Researcher: The target is a DUF551 domain-containing protein.

Target sequence: MENRWIPVSEKMPEERDSMFAKFKGTSKWKEAMFEKISKDVLVTILFKQSLFVQSAHTVDGKWKNDLLKLGGKVVAWMPLPEPYKEK

Starting minibinder: SNEPFRPFENADEVVDELKRRLGGSSFTQDEYGDAMMEAIEDAEEEGVKLTREQFVERTAAKL

Computed backbone of the complex, before any changes:
Amino acid sequence: MENRWIPVSEKMPEERDSMFAKFKGTSKWKEAMFEKISKDVLVTILFKQSLFVQSAHTVDGKWKNDLLKLGGKVVAWMPLPEPYKEK
Amino acid sequence: SNEPFRPFENADEVVDELKRRLGGSSFTQDEYGDAMMEAIEDAEEEGVKLTREQFVERTAAKL
């Protein structure tokens, strides 16, 4: 059956070129720029022995989320569902 | 939460807001990147830190 949660040890989200990738290697490159970014995904974050679900994405292979600044760790991810649509 | 607006980390958010404000306009990722870079460089030359709203407005002006 489908595995809805993907452990980070097995696979990281796909990344695409950022809109700043073309500046790498040029005089316009800034320290805070990055080449690759993923789409937002759902993540399970382990923080102080508890599990939390939040959204996050990766930048140049590294997870970005505020709980990570406080010592959290992304342990799994899955794609975001499509938005709710009224019919 | 109290951190200054970081344009490189929030670039997709800025593009999403621009798409909402500009409606059916169609700009490439390259055009958004150029416009955003010009707005950032102008702010640096002026010596100012921009809020999210100011970044959106200045980037729109460069498109």

All structures and binding effects here are model predictions, so experiments might show something different.

The first mutant changes binder Gly33 to Phe. This glycine, in helix 2, only grazes target Met19 and Phe23. What happens?

Modeller: Predicted affinity decreases, and the binder can no longer be placed reliably on the target. The helix probably lies too close to the target here to admit a ring. The starting design remains the parent, the best design so far and the one each mutant is compared with.

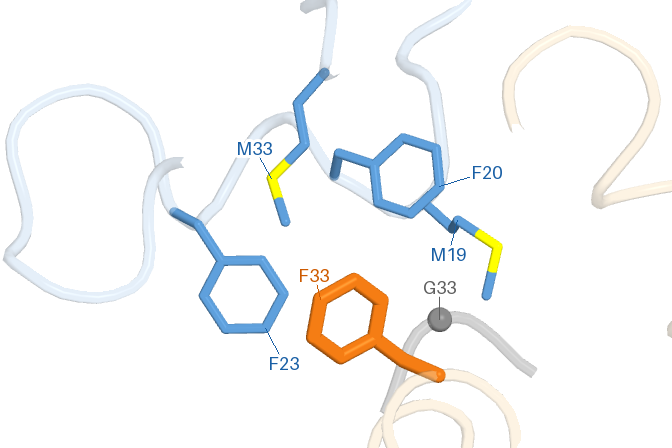
Binder Gly33 to Phe, with the old residue in gray, the new one in orange, and target Met19, Phe20, Phe23 and Met33 in blue. The close-ups each come from a single predicted structure, whose polar contacts are dashed; the text counts only contacts that most of the models share.

Researcher: What about binder Gly33 to Lys, at that same spot beside target Met19 and Phe23?

Modeller: The predicted effect is negative, and the binding arrangement is again uncertain. Lysine is flexible, but it may still be too long, and its charge is a poor match for those nonpolar neighbours.

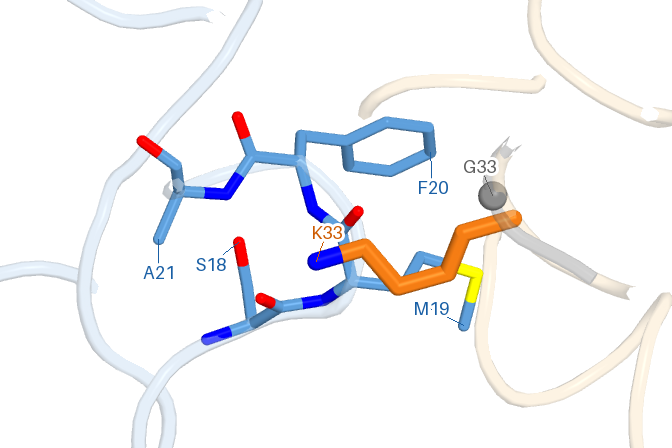
Binder Gly33 to Lys, overlaid on the parent's pose near target Ser18, Met19, Phe20 and Ala21.

Researcher: Binder Arg6, in a loop, sits near the like charge of target Lys69. How does Arg6 to Met fare?

Modeller: Predicted affinity is about the same, so the parent stays. Methionine makes no lasting contact with the target. The repulsion it removes may have cost little, as is common for charges exposed to water.

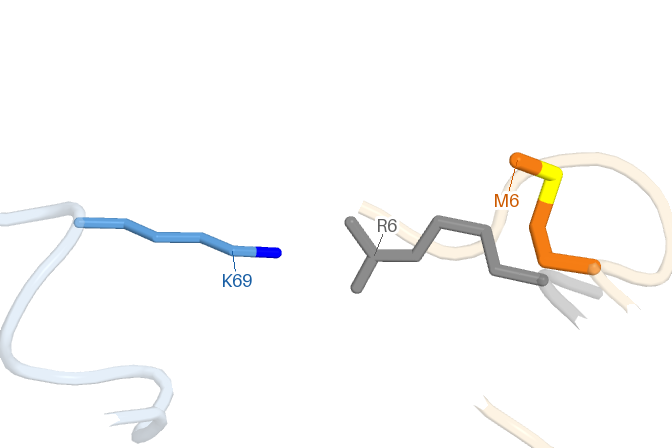
Binder Arg6 to Met, shown with target Lys69.

Researcher: Next is binder Tyr32 to Asp, in helix 2. The tyrosine just brushes target Met19.

Modeller: Predicted affinity decreases, and no dependable pose emerges. So slight a contact does not explain the loss. The tyrosine might support the binder's own fold, and aspartate is generally a poor helix former.

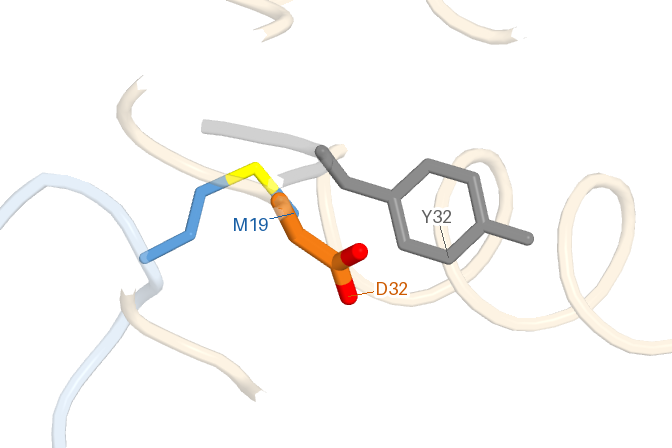
Binder Tyr32 to Asp, shown with target Met19.

Researcher: Suppose binder Gln29 to Arg is paired with Gly33 to Ala, both in helix 2. Gln29 hydrogen bonds to the backbone of target Ser18 and rests on target Met19, while Gly33 skims target Met19 and Phe23.

Modeller: Predicted affinity increases, and this mutant becomes the parent. Both new side chains lie against target Met19, and binder Glu9 now meets target Phe34. Alanine may fill a gap too small for Phe or Lys while steadying the helix, but the two changes come together, so neither can be given the credit.

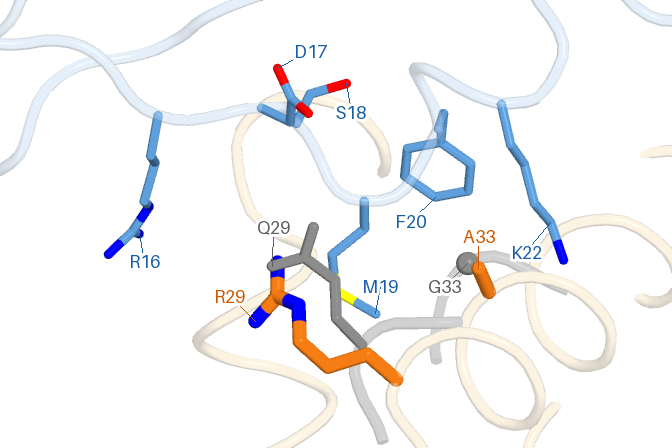
Binder Gln29 to Arg and Gly33 to Ala, with target Asp17, Ser18, Met19 and Phe20 among the residues shown.

Researcher: Binder Met37, in helix 2, nestles among target Phe23, Lys28, Lys30 and Met33. What does Met37 to Arg do?

Modeller: It has a large negative predicted effect, leaving the binder without a reliable placement. The site probably wants a nonpolar group, whereas arginine would bring a positive charge into a hydrophobic patch flanked by lysines.

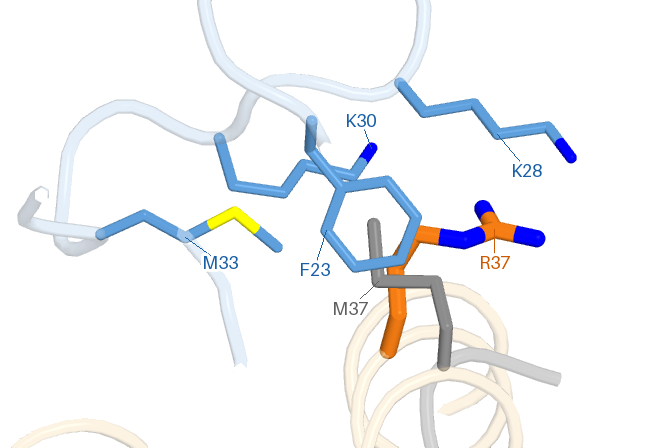
Binder Met37 to Arg, among target Phe23, Lys28, Lys30 and Met33.

Researcher: Further along that helix, binder Glu44 leans on target Lys30 and forms a salt bridge with it. What about Glu44 to Val?

Modeller: The predicted effect is roughly neutral, and Glu44 is kept. Valine has no persistent target contact, and the bridge from binder Glu41 to target Lys28 also disappears. These particular charge pairs seem to contribute little overall.

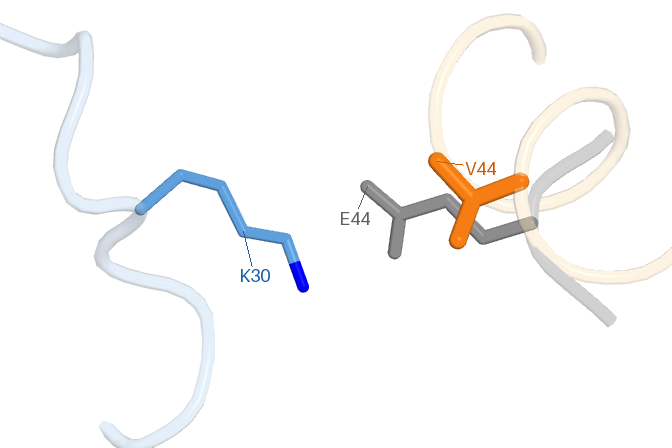
Binder Glu44 to Val, shown with target Lys30.

Researcher: Binder Asp30, in helix 2, holds target Lys22 through a salt bridge and a backbone hydrogen bond. How does Asp30 to Phe compare?

Modeller: Predicted affinity decreases. The backbone bond survives and the ring rests against target Lys22, but the salt bridge is gone. Elsewhere, binder Ala33 reaches target Phe20, and binder Glu44 stops leaning on target Lys30. The added nonpolar contact apparently fails to replace the charge pairing.

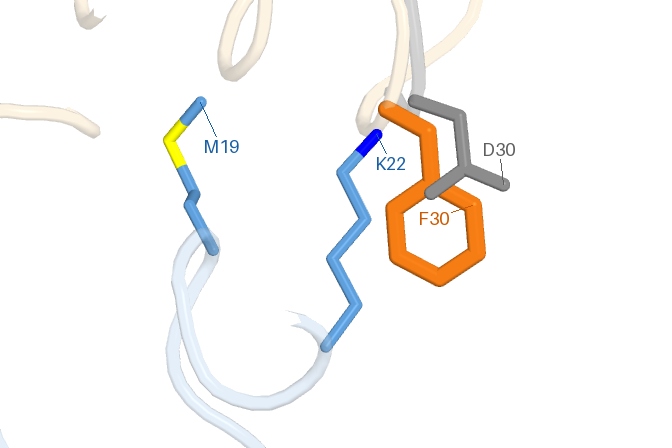
Binder Asp30 to Phe, shown with target Met19 and Lys22.

Researcher: In binder helix 1, take Phe8 to Leu with Glu9 to Leu. Phe8 sits against target Phe20, Lys30, Ala32, Met33 and Phe34, and Glu9 also touches target Phe34.

Modeller: Together they have a negative predicted effect. Binder Leu8 keeps the ring's partners except target Phe34, which Leu9 only grazes, and binder Glu44 loses its packing against target Lys30. Poorer coverage of target Phe34 is a plausible cause, though the two changes cannot be separated.

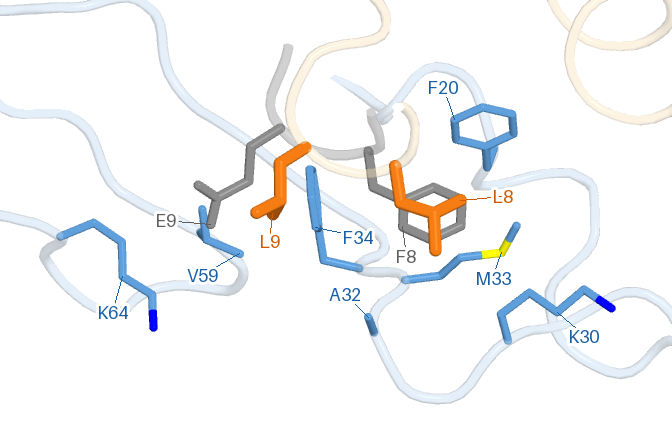
Binder Phe8 to Leu and Glu9 to Leu, with target residues including Phe20, Met33, Phe34 and Lys64.

Researcher: And binder Glu9 to Asp alone? In the parent, the glutamate's only partner is target Phe34.

Modeller: The predicted effect is positive, and Asp9 is carried forward. It still touches target Phe34 and now also lies against target His57 and Lys64, with a hydrogen bond to the histidine and a salt bridge to the lysine. Binder Arg6 gains a bridge to target Asp66, though it also nears the like charge of target Lys64, and binder Val15 leaves target Met19. The shorter side chain probably puts the same negative charge where its partners can use it.

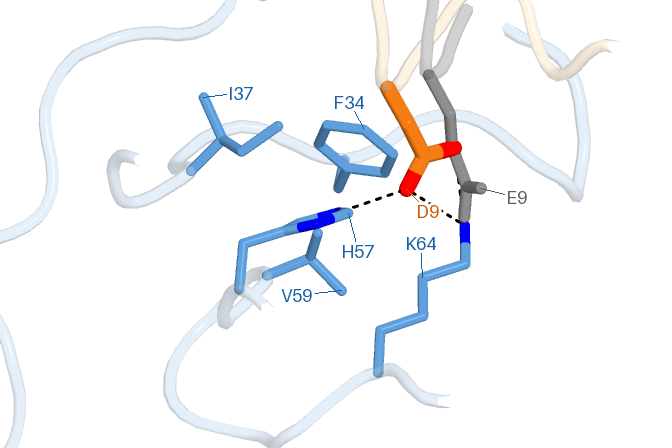
Binder Glu9 to Asp, with target Phe34, Ile37, His57, Val59 and Lys64.

Researcher: Now consider binder Arg6 to Lys, Asp30 to Pro and Tyr32 to Arg together. Arg6 pairs with target Asp66 near target Lys64 and Lys69, Asp30 touches and pairs with target Lys22, and Tyr32 brushes target Met19.

Modeller: Predicted affinity decreases sharply, and the complex has no trustworthy arrangement. Proline is a reasonable suspect, since it removes the charge facing target Lys22 and can distort a helix, but any of the three changes could contribute.

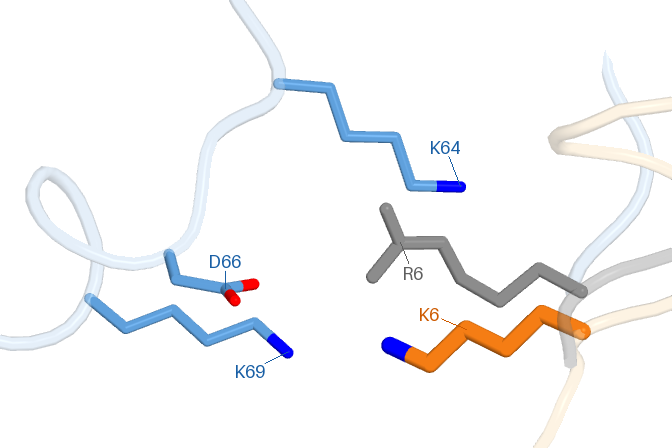
Binder Arg6 to Lys, overlaid on the parent's pose near target Lys64, Asp66 and Lys69.

Researcher: Another mutant combines binder Pro4 to Ala, Phe8 to Tyr and Met37 to Leu. Pro4 is in a loop, with no regular target partner. Phe8 touches target Phe20, Ala32, Met33 and Phe34, and Met37 touches target Phe23, Lys28, Lys30 and Met33.

Modeller: Predicted affinity increases, making this the new parent. Tyr8 and Leu37 keep their predecessors' partners, and Ala4 still has none. Binder Val15 returns to target Met19. Binder Glu41 moves its salt bridge from target Lys28 to target Lys30, lying against that lysine as binder Glu44 ceases to. The conservative swaps may refine the fit, but the contacts do not reveal which change matters.

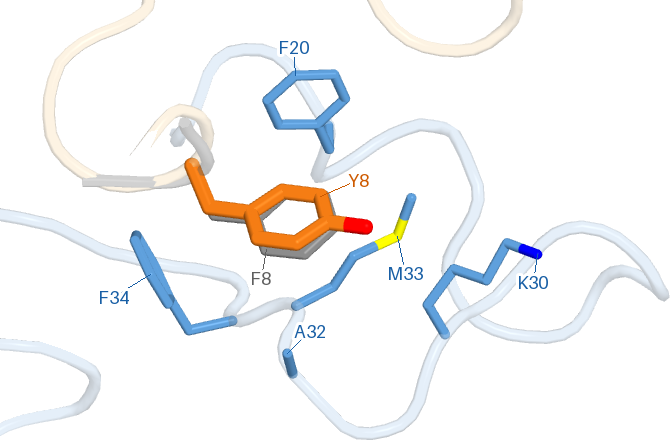
Binder Phe8 to Tyr, among target Phe20, Lys30, Ala32, Met33 and Phe34.

Researcher: With binder Glu41 in helix 2 now resting on target Lys30 and pairing with its charge, what does Glu41 to Trp do?

Modeller: The predicted effect is strongly negative. Tryptophan lies against target Lys28 and Lys30 but cannot form a salt bridge, and binder Leu37 loses touch with target Lys30. This lysine-rich patch likely prefers an acid, and the bulky ring may also disturb nearby packing.

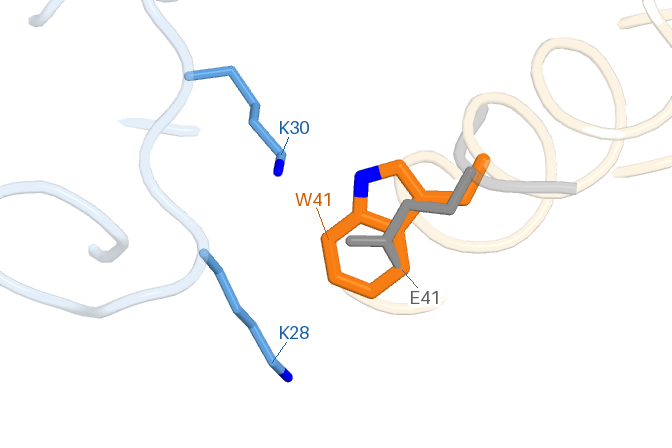
Binder Glu41 to Trp, shown with target Lys28 and Lys30.

Researcher: What about binder Tyr8 to Glu, Arg29 to Ser and Tyr32 to Gly? Tyr8 covers target Phe20, Ala32, Met33 and Phe34. Arg29 hydrogen bonds to the backbone of target Asp17 and Ser18 and lies along target Met19, which Tyr32 grazes.

Modeller: There is a large decrease in predicted affinity, with no well-defined pose. Glutamate puts a charge against a nonpolar patch, serine is probably too short to reach as arginine does, and glycine may loosen helix 2. How much each contributes is unknown.

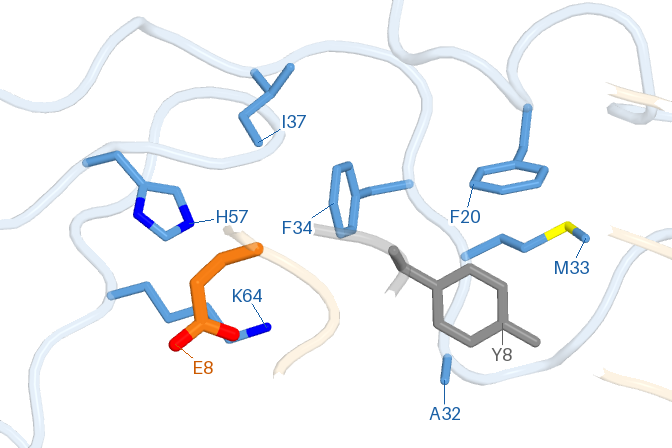
Binder Tyr8 to Glu, overlaid on the parent's pose, with target residues including Phe20, Ala32, Met33 and Phe34.

Researcher: Take binder Tyr8 to Arg by itself, replacing the ring that covers target Phe20, Ala32, Met33 and Phe34.

Modeller: Predicted affinity decreases steeply. Of those partners, arginine keeps only target Phe34. Binder Arg6 loses its bridge to target Asp66, and binder Asp9 loses both its contact with target Phe34 and its hydrogen bond to target His57, although binder Ile40 newly touches target Lys30. This suggests that the aromatic ring anchors the region and positions its polar neighbours.

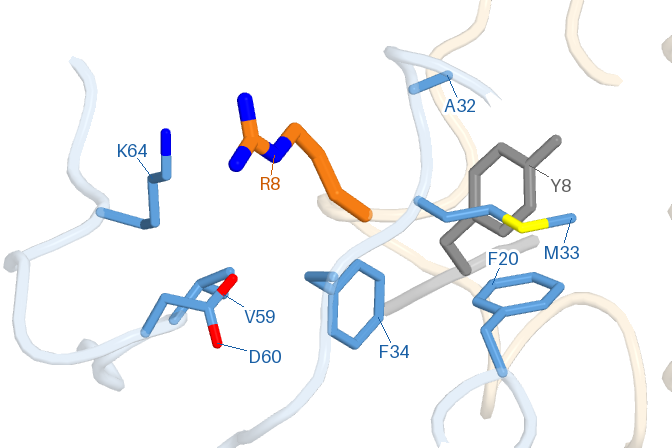
Binder Tyr8 to Arg, with target residues including Phe20, Ala32, Met33 and Phe34.

Researcher: Binder Leu37 fits among target Phe23, Lys28, Lys30 and Met33. How does Leu37 to Ile fare?

Modeller: Its predicted effect is negative. Isoleucine keeps target Phe23 and Met33 and picks up target Phe20, but leaves the lysines. Binder Ala33 also reaches target Phe20, and binder Asp34 pairs with target Lys28. Meanwhile, binder Asp9 stops resting on target Lys64, and the backbone hydrogen bonds linking binder Arg29 to target Asp17 and binder Asp30 to target Lys22 are lost. Shape seems to matter as well as hydrophobicity: unlike Met and Leu, isoleucine branches right next to the backbone, which may shift how the helix sits.

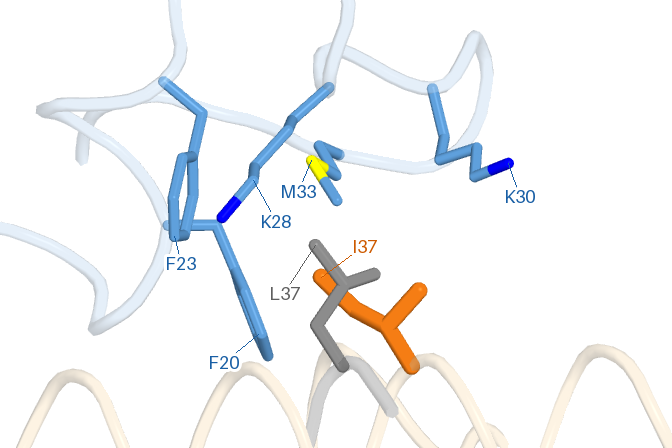
Binder Leu37 to Ile, among target Phe20, Phe23, Lys28, Lys30 and Met33.

Researcher: Binder Asp34, in helix 2, forms a salt bridge with target Lys22. What follows from Asp34 to Gln?

Modeller: Predicted affinity decreases greatly. Glutamine hydrogen bonds to target Lys28 instead, and binder Asp30 loses its backbone hydrogen bond with target Lys22. As with Asp30 to Phe, the likely lesson is that target Lys22 favors negative charge around it.

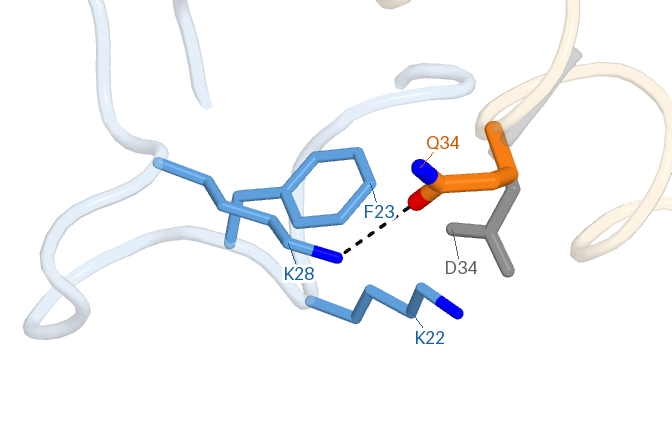
Binder Asp34 to Gln, shown with target Lys22, Phe23 and Lys28.

Researcher: Binder Ala60 sits in helix 3 and has no consistent contact with the target. What about Ala60 to Met?

Modeller: Predicted affinity increases, and Met60 joins the parent. It has no consistent target contact either, so the interface does not explain the gain. Better packing within the binder is possible, but that is conjecture.

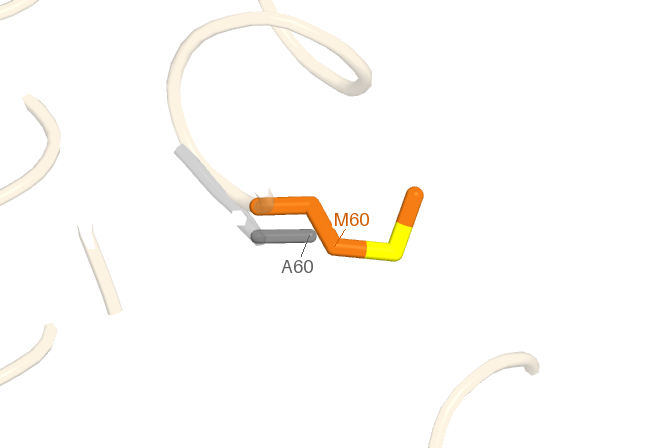
Binder Ala60 to Met, with no target residue near enough to be shown.

Researcher: Binder Arg29 bonds to the backbone of target Asp17 and Ser18 and lies along target Met19. What does Arg29 to Pro do?

Modeller: The predicted effect is large and negative, so Arg29 stays. Proline lacks those hydrogen bonds and only skims target Met19. Farther away, binder Tyr8 and Asp9 leave target Phe34, Tyr8 picks up target Lys30, and binder Arg6 loses its bridge to target Asp66. A short, rigid residue here may alter the seating of the whole binder.

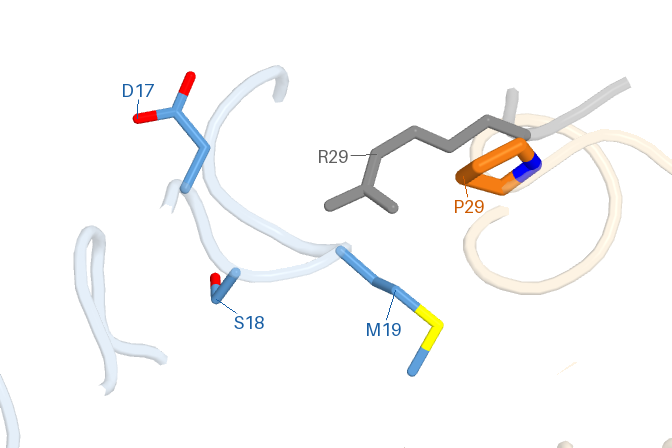
Binder Arg29 to Pro, shown with target Asp17, Ser18 and Met19.

Researcher: Which design comes out best overall?

Modeller: It is the binder carrying Pro4 to Ala, Phe8 to Tyr, Glu9 to Asp, Gln29 to Arg, Gly33 to Ala, Met37 to Leu and Ala60 to Met. Its predicted affinity is far higher than the starting design's, and its interface is modelled with confidence.

Final sequence: SNEAFRPYDNADEVVDELKRRLGGSSFTRDEYADAMLEAIEDAEEEGVKLTREQFVERTMAKL

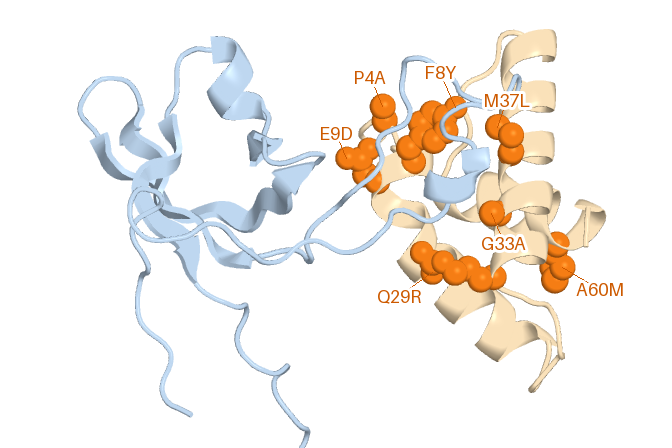
The whole final complex, with the target in pale blue, the binder in pale orange, and side chains that differ from the start as orange spheres.

Researcher: What does this target want from a binder?

Modeller: The predictions favor a nonpolar core with well-placed charges around it. Binder position 8 suits an aromatic ring, Phe or Tyr, over target Phe20, Ala32, Met33 and Phe34. Position 37 suits Leu or Met against target Phe23 and Met33 and the neighbouring lysines. Binder Ala11, Val15, Ala33, Met36 and Ile40 cover the patch formed by target Met19 and Phe20, and position 33 is best kept small.

Around that core, they favor acids facing the target's lysines: binder Asp9 at target Lys64 and His57, binder Asp30 and Asp34 at target Lys22, and binder Glu41 at target Lys30. Position 29 suits a long hydrogen bond donor, such as Arg, that reaches the target backbone around Ser18. Binder Tyr32 and Met60 are favored for reasons the contacts leave unclear, while positions 6 and 44 each tolerate a nonpolar change in an earlier parent.

The predictions argue against charge at binder positions 8 and 37, bulk at 33, Ile at 37, proline near the start of helix 2, and trading the acids at 30, 34 or 41 for neutral side chains, even ones that make new contacts.